# Shaping a minibinder against a Desertifilum thioredoxin family protein

The surface this binder covers is part helix and part loop. The target's helical portion presents positively charged side chains among aromatic and aliphatic ones, and the neighboring loops add small polar groups, methionines and a tryptophan. The target is a thioredoxin family protein from Desertifilum, and the sequence used may represent only one domain of it.

Target sequence: MHLVVIKFSSLTCATCQQMSRFDRRLVEEMGLTMVDVKMQDTATYKQYRHILLAQYPRKVGMQWPTYLVCQFPIETYQILGEISGEQQPQTFQQQLQAILALPEA

Starting minibinder, 68 residues: RNRISLKLRDDGRLSAADQQRFYDLIVKLEDYQEDPNGREQVRRILRELLRLLRENGFGEEDYVFRVD

Backbone model:
């Protein structure tokens, strides 16, 4: 069992670029792995799209970037929490910490 | 073997939800093209793609459609 942060993003998204300045560093400082899934890289998106669709089955509230904090292995993944849109570095870190402190259901 | 591709010149004109829908359809298109029984699904997916583009104001000059 290990934890992975999946970042769903787009190359044409300015917020995604702004978040990239600190998001991987903060995720890795917490001991987590980050996978960056860009929509334009369809081979990679194909591997992870079912997880995004499980979170947003009706597309309501979808923003770029979207971070899904997941428990792997991927074959039996569980979504533990979600962070989306523009965040300040401190807020992003606090949201990750809150998701990881939640009791497992 | 004929390979169909559709690429946008500027997909940034699409909202997050519509970009997700567009690339979801592209993934399906790529998969069904490899399926020997997938011809009808390919046609349905292409119709859905073109409908999505039309709804977002894309004209023929805004994308590249190829059959190799």
């Amino acid at each position: 069992m290990h934890l992975v942060v999946i970042k769903f993003s787009s190359l044409t998204c300015a917020t995604c670029q702004q978040m990239s300045r600190f998001d991987r560093r903060l995720v890795e400082e917490m001991g987590l792995t980050m996978v960056d899934v860009k929509m334009q890289d369809t081979a990679t998106y194909k591997q992870y799209r079912h997880i995004l669709l499980a979170q947003y089955p009706r597309k309501v509230g979808m923003q770029w970037p979207t971070y899904l904090v997941c428990q792997f292995p991927i074959e039996t993944y569980q979504i533990l929490g979600e962070i989306s849109g523009e965040q300040q570095p401190q807020t992003f870190q606090q949201q990750l910490q809150a998701i990881l402190a939640l009791p497992e259901a | 073997r004929n390979r169909i591709s559709l690429k946008l010149r500027d997909d940034g004109r699409l909202s997050a939800a519509d970009q997700q829908r567009f690339y979801d359809l592209i993934v399906k298109l790529e998969d069904y093209q490899e399926d020997p029984n997938g011809r009808e699904q390919v046609r349905r997916i292409l119709r859905e793609l073109l409908r999505l583009l039309r709804e977002n104001g894309f004209g023929e000059e805004d994308y590249v459609f190829r059959v190799d």

The binder lays its first helix across this surface, with one more foothold in the loop just before that helix. Every structure and binding effect described here comes from computation, and none from experiment. Each trial mutates the parent sequence, meaning the best design so far, and is ranked against it.

## Helix 1 and the loop before it

Trial 1, A17->I/Y23->W, ranks far lower than the starting design. In the parent, binder Y23 rests against target M39, Q40 and Y45, while binder A17 only grazes target K59 and M62. The variant cannot be placed on the target with confidence, so its new contacts are unknown. Both mutations add bulk, and crowding is plausible, but either could be responsible.

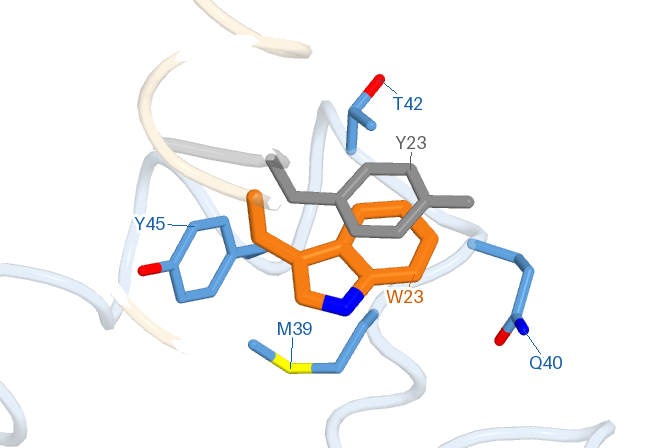
Y23->W beside target M39, Q40, T42 and Y45, with the old side chain in gray, the new one in orange and target residues in blue. The close-ups each come from a single predicted structure, whose polar contacts are dashed; the text follows the consensus of the predictions, so the two can differ.

In trial 2, D11->Y/V27->I is predicted to be strongly deleterious. Binder D11, in the loop, hydrogen bonds to target T12 and Q40, and binder V27 nestles among target T42, Y45 and K46. No reliable complex emerges for the variant. Tyrosine replaces a compact hydrogen bond acceptor with a large ring, and isoleucine needs more room than valine, so either site may fit less well.

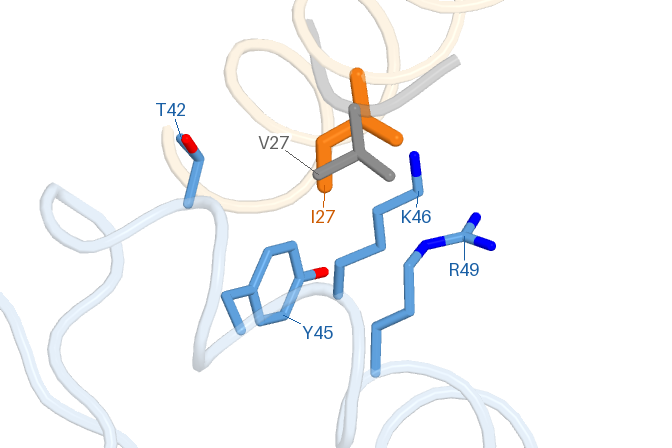
V27->I with target T42, Y45, K46 and R49.

Trial 3 introduces D11->P/A16->N and also ranks far lower. The methyl group of binder A16 normally sits against target M62, Q63 and W64. Asparagine is larger, polar and less suited to a helix, while proline at binder position 11 cannot make the aspartate's hydrogen bonds and restricts the loop. These explanations remain inferences, since the variant's binding mode is uncertain.

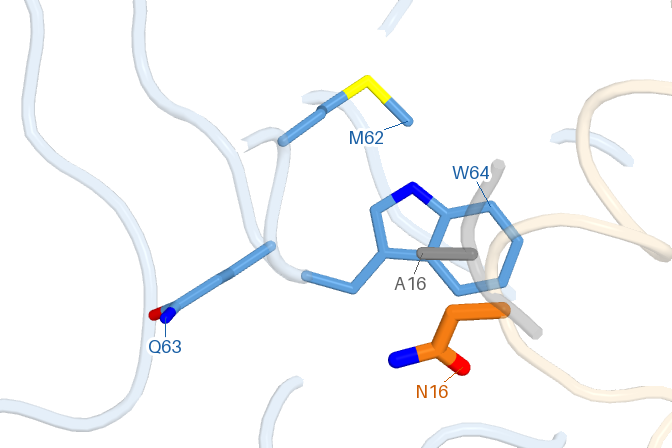
A16->N with target M62, Q63 and W64.

## The charged patch around target K46 and R49

The single mutation D24->N, trial 4, is predicted to be strongly deleterious. Binder D24 forms a salt bridge with target R49 in the parent, and the variant has no trustworthy docked structure. Asparagine keeps nearly the same shape but drops the negative charge, which makes this an informative comparison: the charge itself probably matters here.

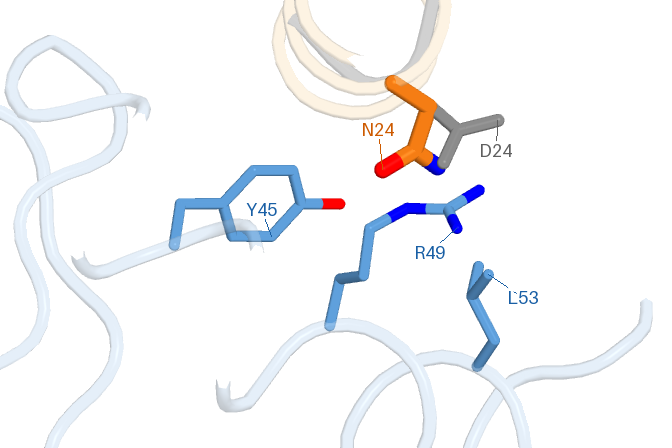
D24->N, overlaid on the parent's pose, with target Y45, R49 and L53.

With V27->E, trial 5 ranks far below the parent. The valine's contacts with target T42, Y45 and K46 give way to an unresolved interface. A nearby lysine might seem to invite an acid, but binder position 27 lies against a ring and the carbon portions of side chains. Glutamate probably sacrifices that fit and brings a charge into a partly shielded spot.

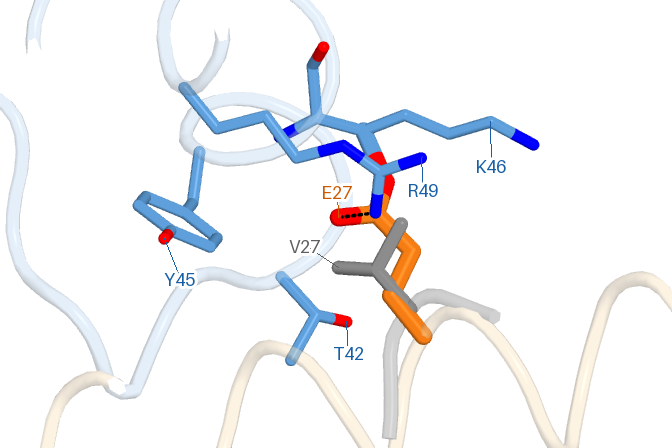
V27->E with target T42, Y45, K46 and R49.

Trial 6, K28->R/E30->R, ranks far lower as well. Binder K28 already places a positive charge near target R49, and binder E30 makes only glancing contact with target T42. The model offers no dependable arrangement for the variant. Keeping the first charge and reversing the second makes the helix more positive near target K46 and R49, which likely adds repulsion.

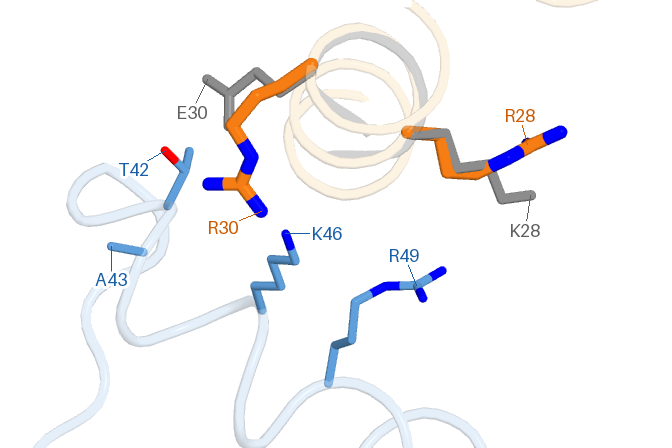
K28->R/E30->R, overlaid on the parent's pose, with target T42, A43, K46 and R49.

Trial 7, K28->D, ranks higher. Where the lysine faced target R49 with a like charge, the aspartate forms a salt bridge with it. One mutation thus appears to turn repulsion into attraction, a reading that also fits the arginine variant in trial 6. The predicted gain comes even though binder D11 loses its hydrogen bonds to target T12 and Q40. This variant becomes the parent sequence.

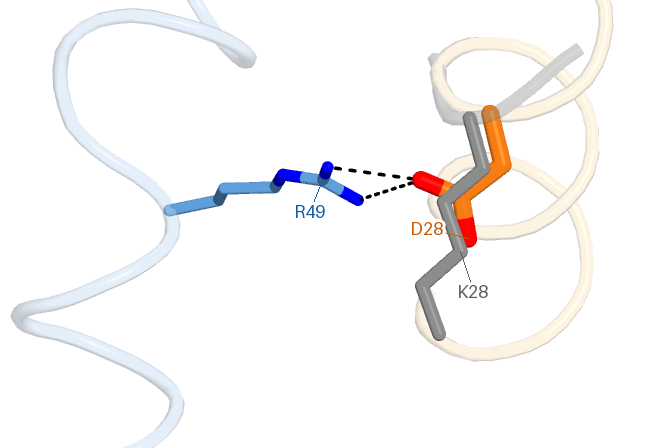
K28->D with target R49.

In trial 8, D24->N/D31->W is predicted to be strongly deleterious. In the current parent, binder D24 pairs with target R49 and also touches and hydrogen bonds to target Y45, while binder D31 forms a salt bridge with target K46. Both acids disappear, and the variant finds no convincing position on the target. D24->N alone fared very poorly in trial 4, so this result says little about the tryptophan itself.

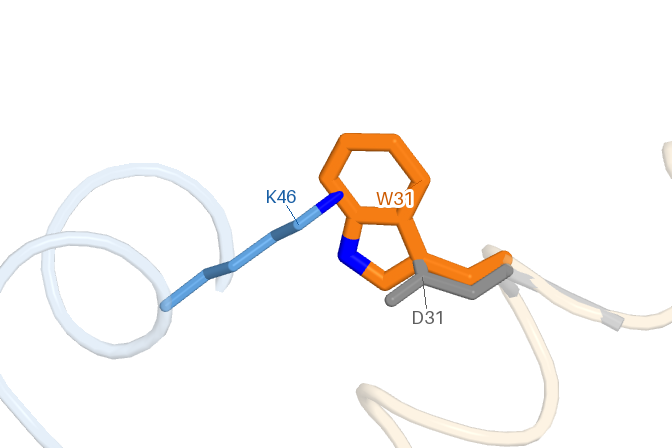
D31->W, overlaid on the parent's pose, with target K46.

## The surface around target L52, L53 and K59

Trial 9, Q20->M/R21->E, is predicted to be beneficial. Binder Q20 hydrogen bonded to target Y45 and K59 and lay against K59, M62 and W64. Methionine gives up those hydrogen bonds and the W64 contact, but reaches target L52 and L53 while staying against K59 and M62. A flexible, nonpolar side chain seems well suited to these leucines.

Binder position 21 only brushes target K59 before and after, although reversing its charge may make the approach to that lysine more favorable. Elsewhere, binder D24 gains a salt bridge with K59, binder D11 recovers its hydrogen bonds, and binder Q19 loses one to target T12. The two mutations cannot be credited separately, and both pass into the parent sequence.

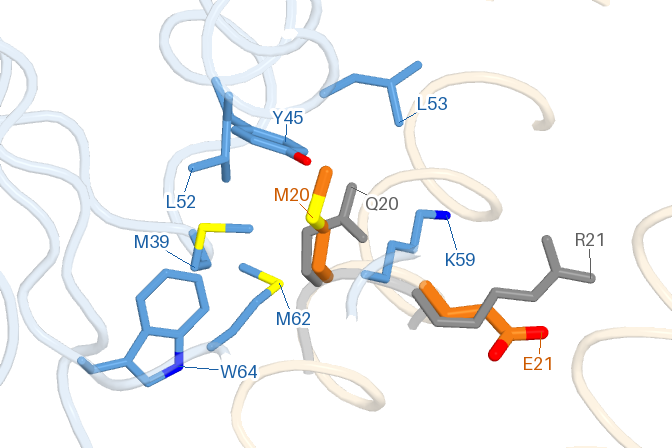
Q20->M/R21->E with target M39, Y45, L52, L53, K59, M62 and W64.

Trial 10, M20->R/D24->N, ranks lower. The arginine retains contact with target L52, L53 and M62 and hydrogen bonds to the backbone of target Y56, but no longer lies against K59. Binder N24 keeps the aspartate's contacts with target Y45 and its backbone hydrogen bond to R49, yet loses the salt bridges to R49 and K59. Binder E21 picks up a salt bridge with K59, evidently without making up the difference. Lost charge pairing is a likely cause, and the added positive charge may contribute.

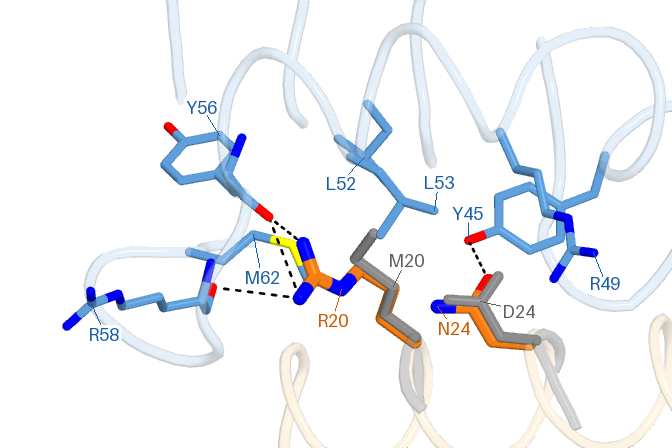
M20->R/D24->N with target Y45, R49, L52, L53, Y56, R58 and M62.

A17->G/N37->D, in trial 11, ranks higher. Binder A17 has come to rest against target K59 in the parent, whereas glycine only skims K59 and M62. Binder position 37, in a loop, has no lasting target contact in either form, and binder Y23 loses a contact with target T42. The contacts do not explain the improvement. Extra room near K59 or a more negative overall charge might help, and both mutations are carried forward.

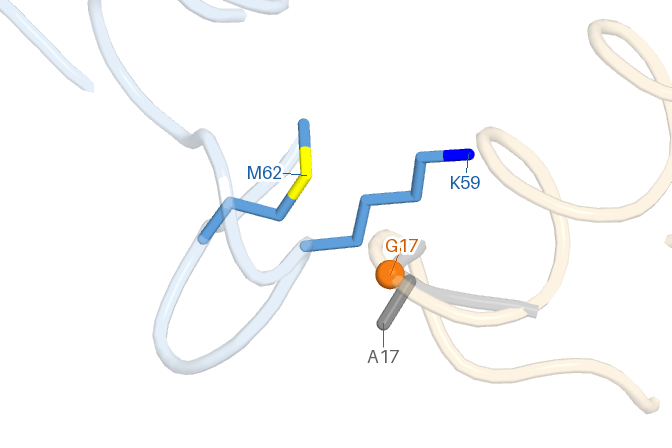
A17->G with target K59 and M62.

Trial 12, Q19->S/M20->Y, is predicted to be strongly deleterious. In the parent, binder Q19 hydrogen bonds to target S10 and W64 and leans on the W64 ring, while binder M20 sits against the target leucines. The variant's placement is too uncertain to assign contacts. Serine may be too short to do the glutamine's job, and a rigid tyrosine may not follow the surface as methionine does.

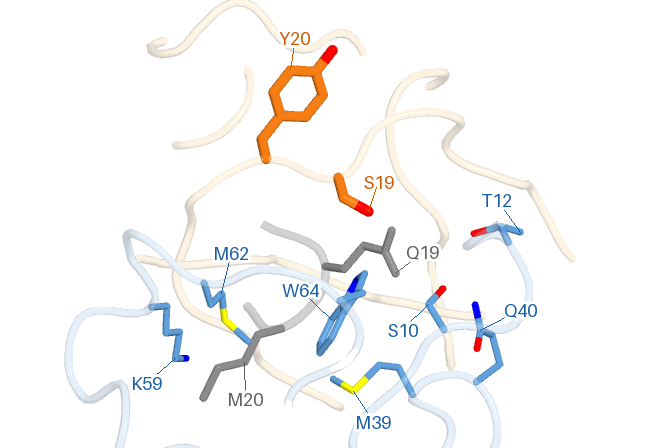
Q19->S/M20->Y, overlaid on the parent's pose, with target S10, T12, M39, Q40, K59, M62 and W64.

Trial 13 applies M20->R/D24->N to the updated parent, and again it ranks lower. This time the arginine keeps all the methionine's partners, adds target W64 and hydrogen bonds to the target Y56 backbone. Binder D18 also gains a salt bridge with target K59. Even so, binder position 24 again loses its charge pairing with R49 and K59, suggesting that broader contact does not replace a well-placed acid.

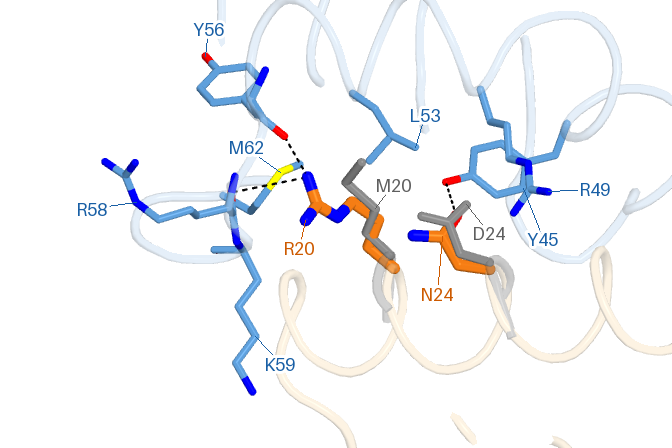
M20->R/D24->N with target Y45, R49, L53, Y56, R58, K59 and M62.

Trial 14, D24->E, ranks far lower. Glutamate still touches and hydrogen bonds to target Y45 and now reaches target L53, but the salt bridges to R49 and K59 vanish, along with the backbone hydrogen bond to R49. Binder Q19 also stops leaning on target W64. The extra methylene apparently moves the carboxylate out of position. Taken with the asparagine variants, this suggests that binder position 24 needs both aspartate's charge and its length.

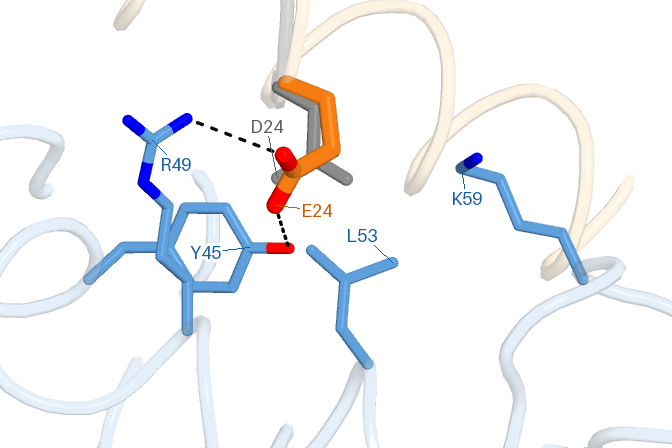
D24->E with target Y45, R49, L53 and K59.

## The edge near target S10, Q40 and W64

In trial 15, Q19->W/Y23->N is predicted to be strongly deleterious. The tryptophan lies against target M39, Q40 and W64 but lacks the glutamine's hydrogen bonds to S10 and W64. Binder N23 hydrogen bonds to target T42 and the M39 backbone and still touches Y45, but loses the tyrosine's packing against M39 and Q40. The binder loop also rearranges, with D10 replacing D11 as the partner of target T12 and Q40. Swapping the aromatic and polar roles of positions 19 and 23 seems to fit this surface poorly.

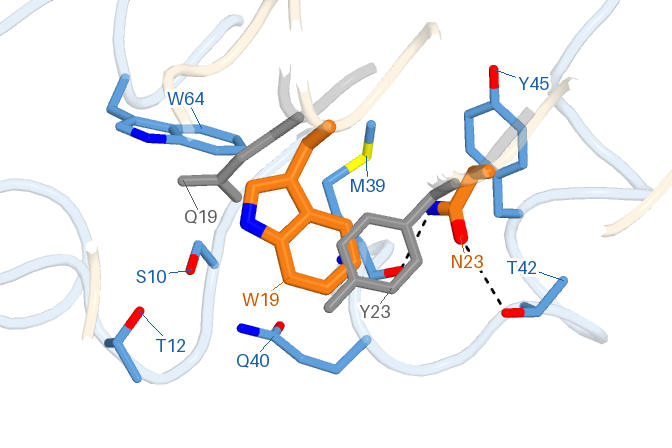
Q19->W/Y23->N with target S10, T12, M39, Q40, T42, Y45 and W64.

Trial 16, D11->S/I26->T, falls far lower in the ranking and yields no well-defined complex. Serine may not reach target T12 and Q40 as binder D11 does, although trial 7 showed that a design can rank higher without those hydrogen bonds. Binder I26 hardly meets target T42, so threonine might instead act by unsettling the binder's own helix.

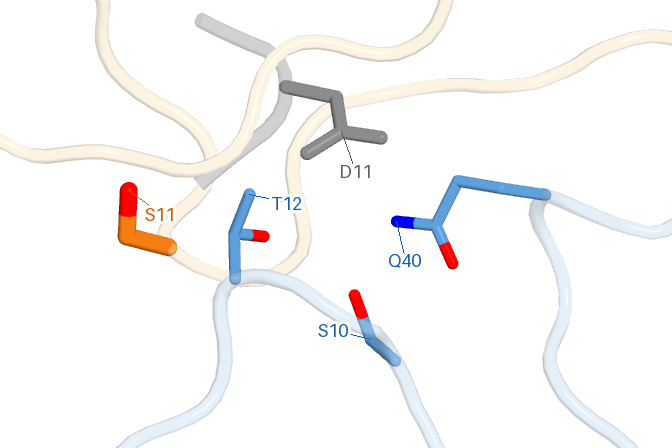
D11->S, overlaid on the parent's pose, with target S10, T12 and Q40.

Trial 17, Q19->M/M20->W, ranks far lower. Binder M19 touches target M39 and W64 but cannot keep the glutamine's hydrogen bonds. Binder W20 spreads over target F8, M39, Y45, L52, K59, M62 and W64, while losing L53. Binder D11 also lets go of target T12 and Q40, and binder D10 bonds to T12 instead. The wider nonpolar contact may come at the cost of polar anchors that position the helix.

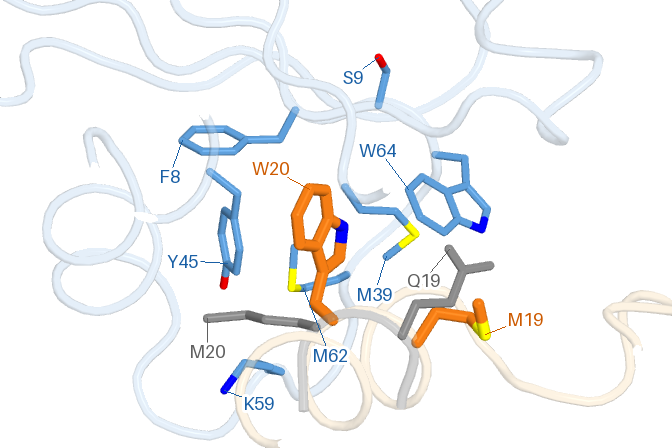
Q19->M/M20->W with target F8, S9, M39, Y45, K59, M62 and W64.

## The whole interface

The best design is the one from trial 11. It carries A17->G/Q20->M/R21->E/K28->D/N37->D, ranks far higher than the starting design and has a confidently predicted interface.

Final sequence: RNRISLKLRDDGRLSAGDQMEFYDLIVDLEDYQEDPDGREQVRRILRELLRLLRENGFGEEDYVFRVD

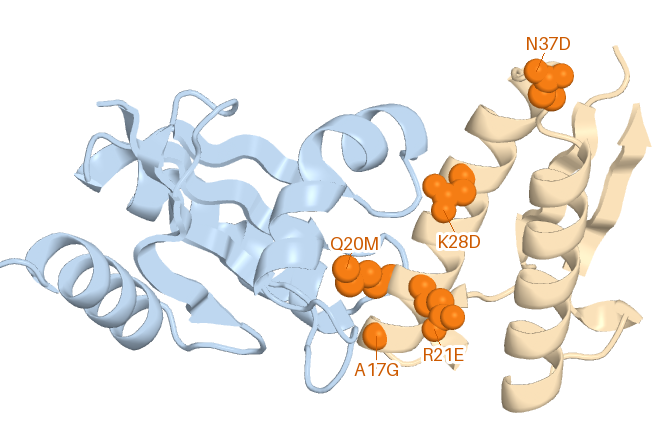
The final complex, with the target in pale blue, the binder in pale orange and side chains that differ from the start as orange spheres.

The predictions favor a helix that presents acids to the target's positive patch. Binder D24 pairs with target R49 and K59, D28 with R49, and D31 with K46. Single mutations support aspartate at 24 over asparagine or glutamate, aspartate at 28 over lysine, and valine at 27 over glutamate.

Evidence for the other positions comes from paired mutations and is less certain. The favored design has a small A16 against target M62, Q63 and W64, a flexible, nonpolar M20 against target L52 and L53, and an aromatic Y23 against target M39, Q40 and Y45. Binder D11 and Q19 anchor the edge through hydrogen bonds, D11 to target T12 and Q40 and Q19 to target S10 and W64. The predictions argue against positive charge facing the target's basic residues, against neutralizing or lengthening D24, and against trading polar anchors for bulky side chains simply to cover more surface.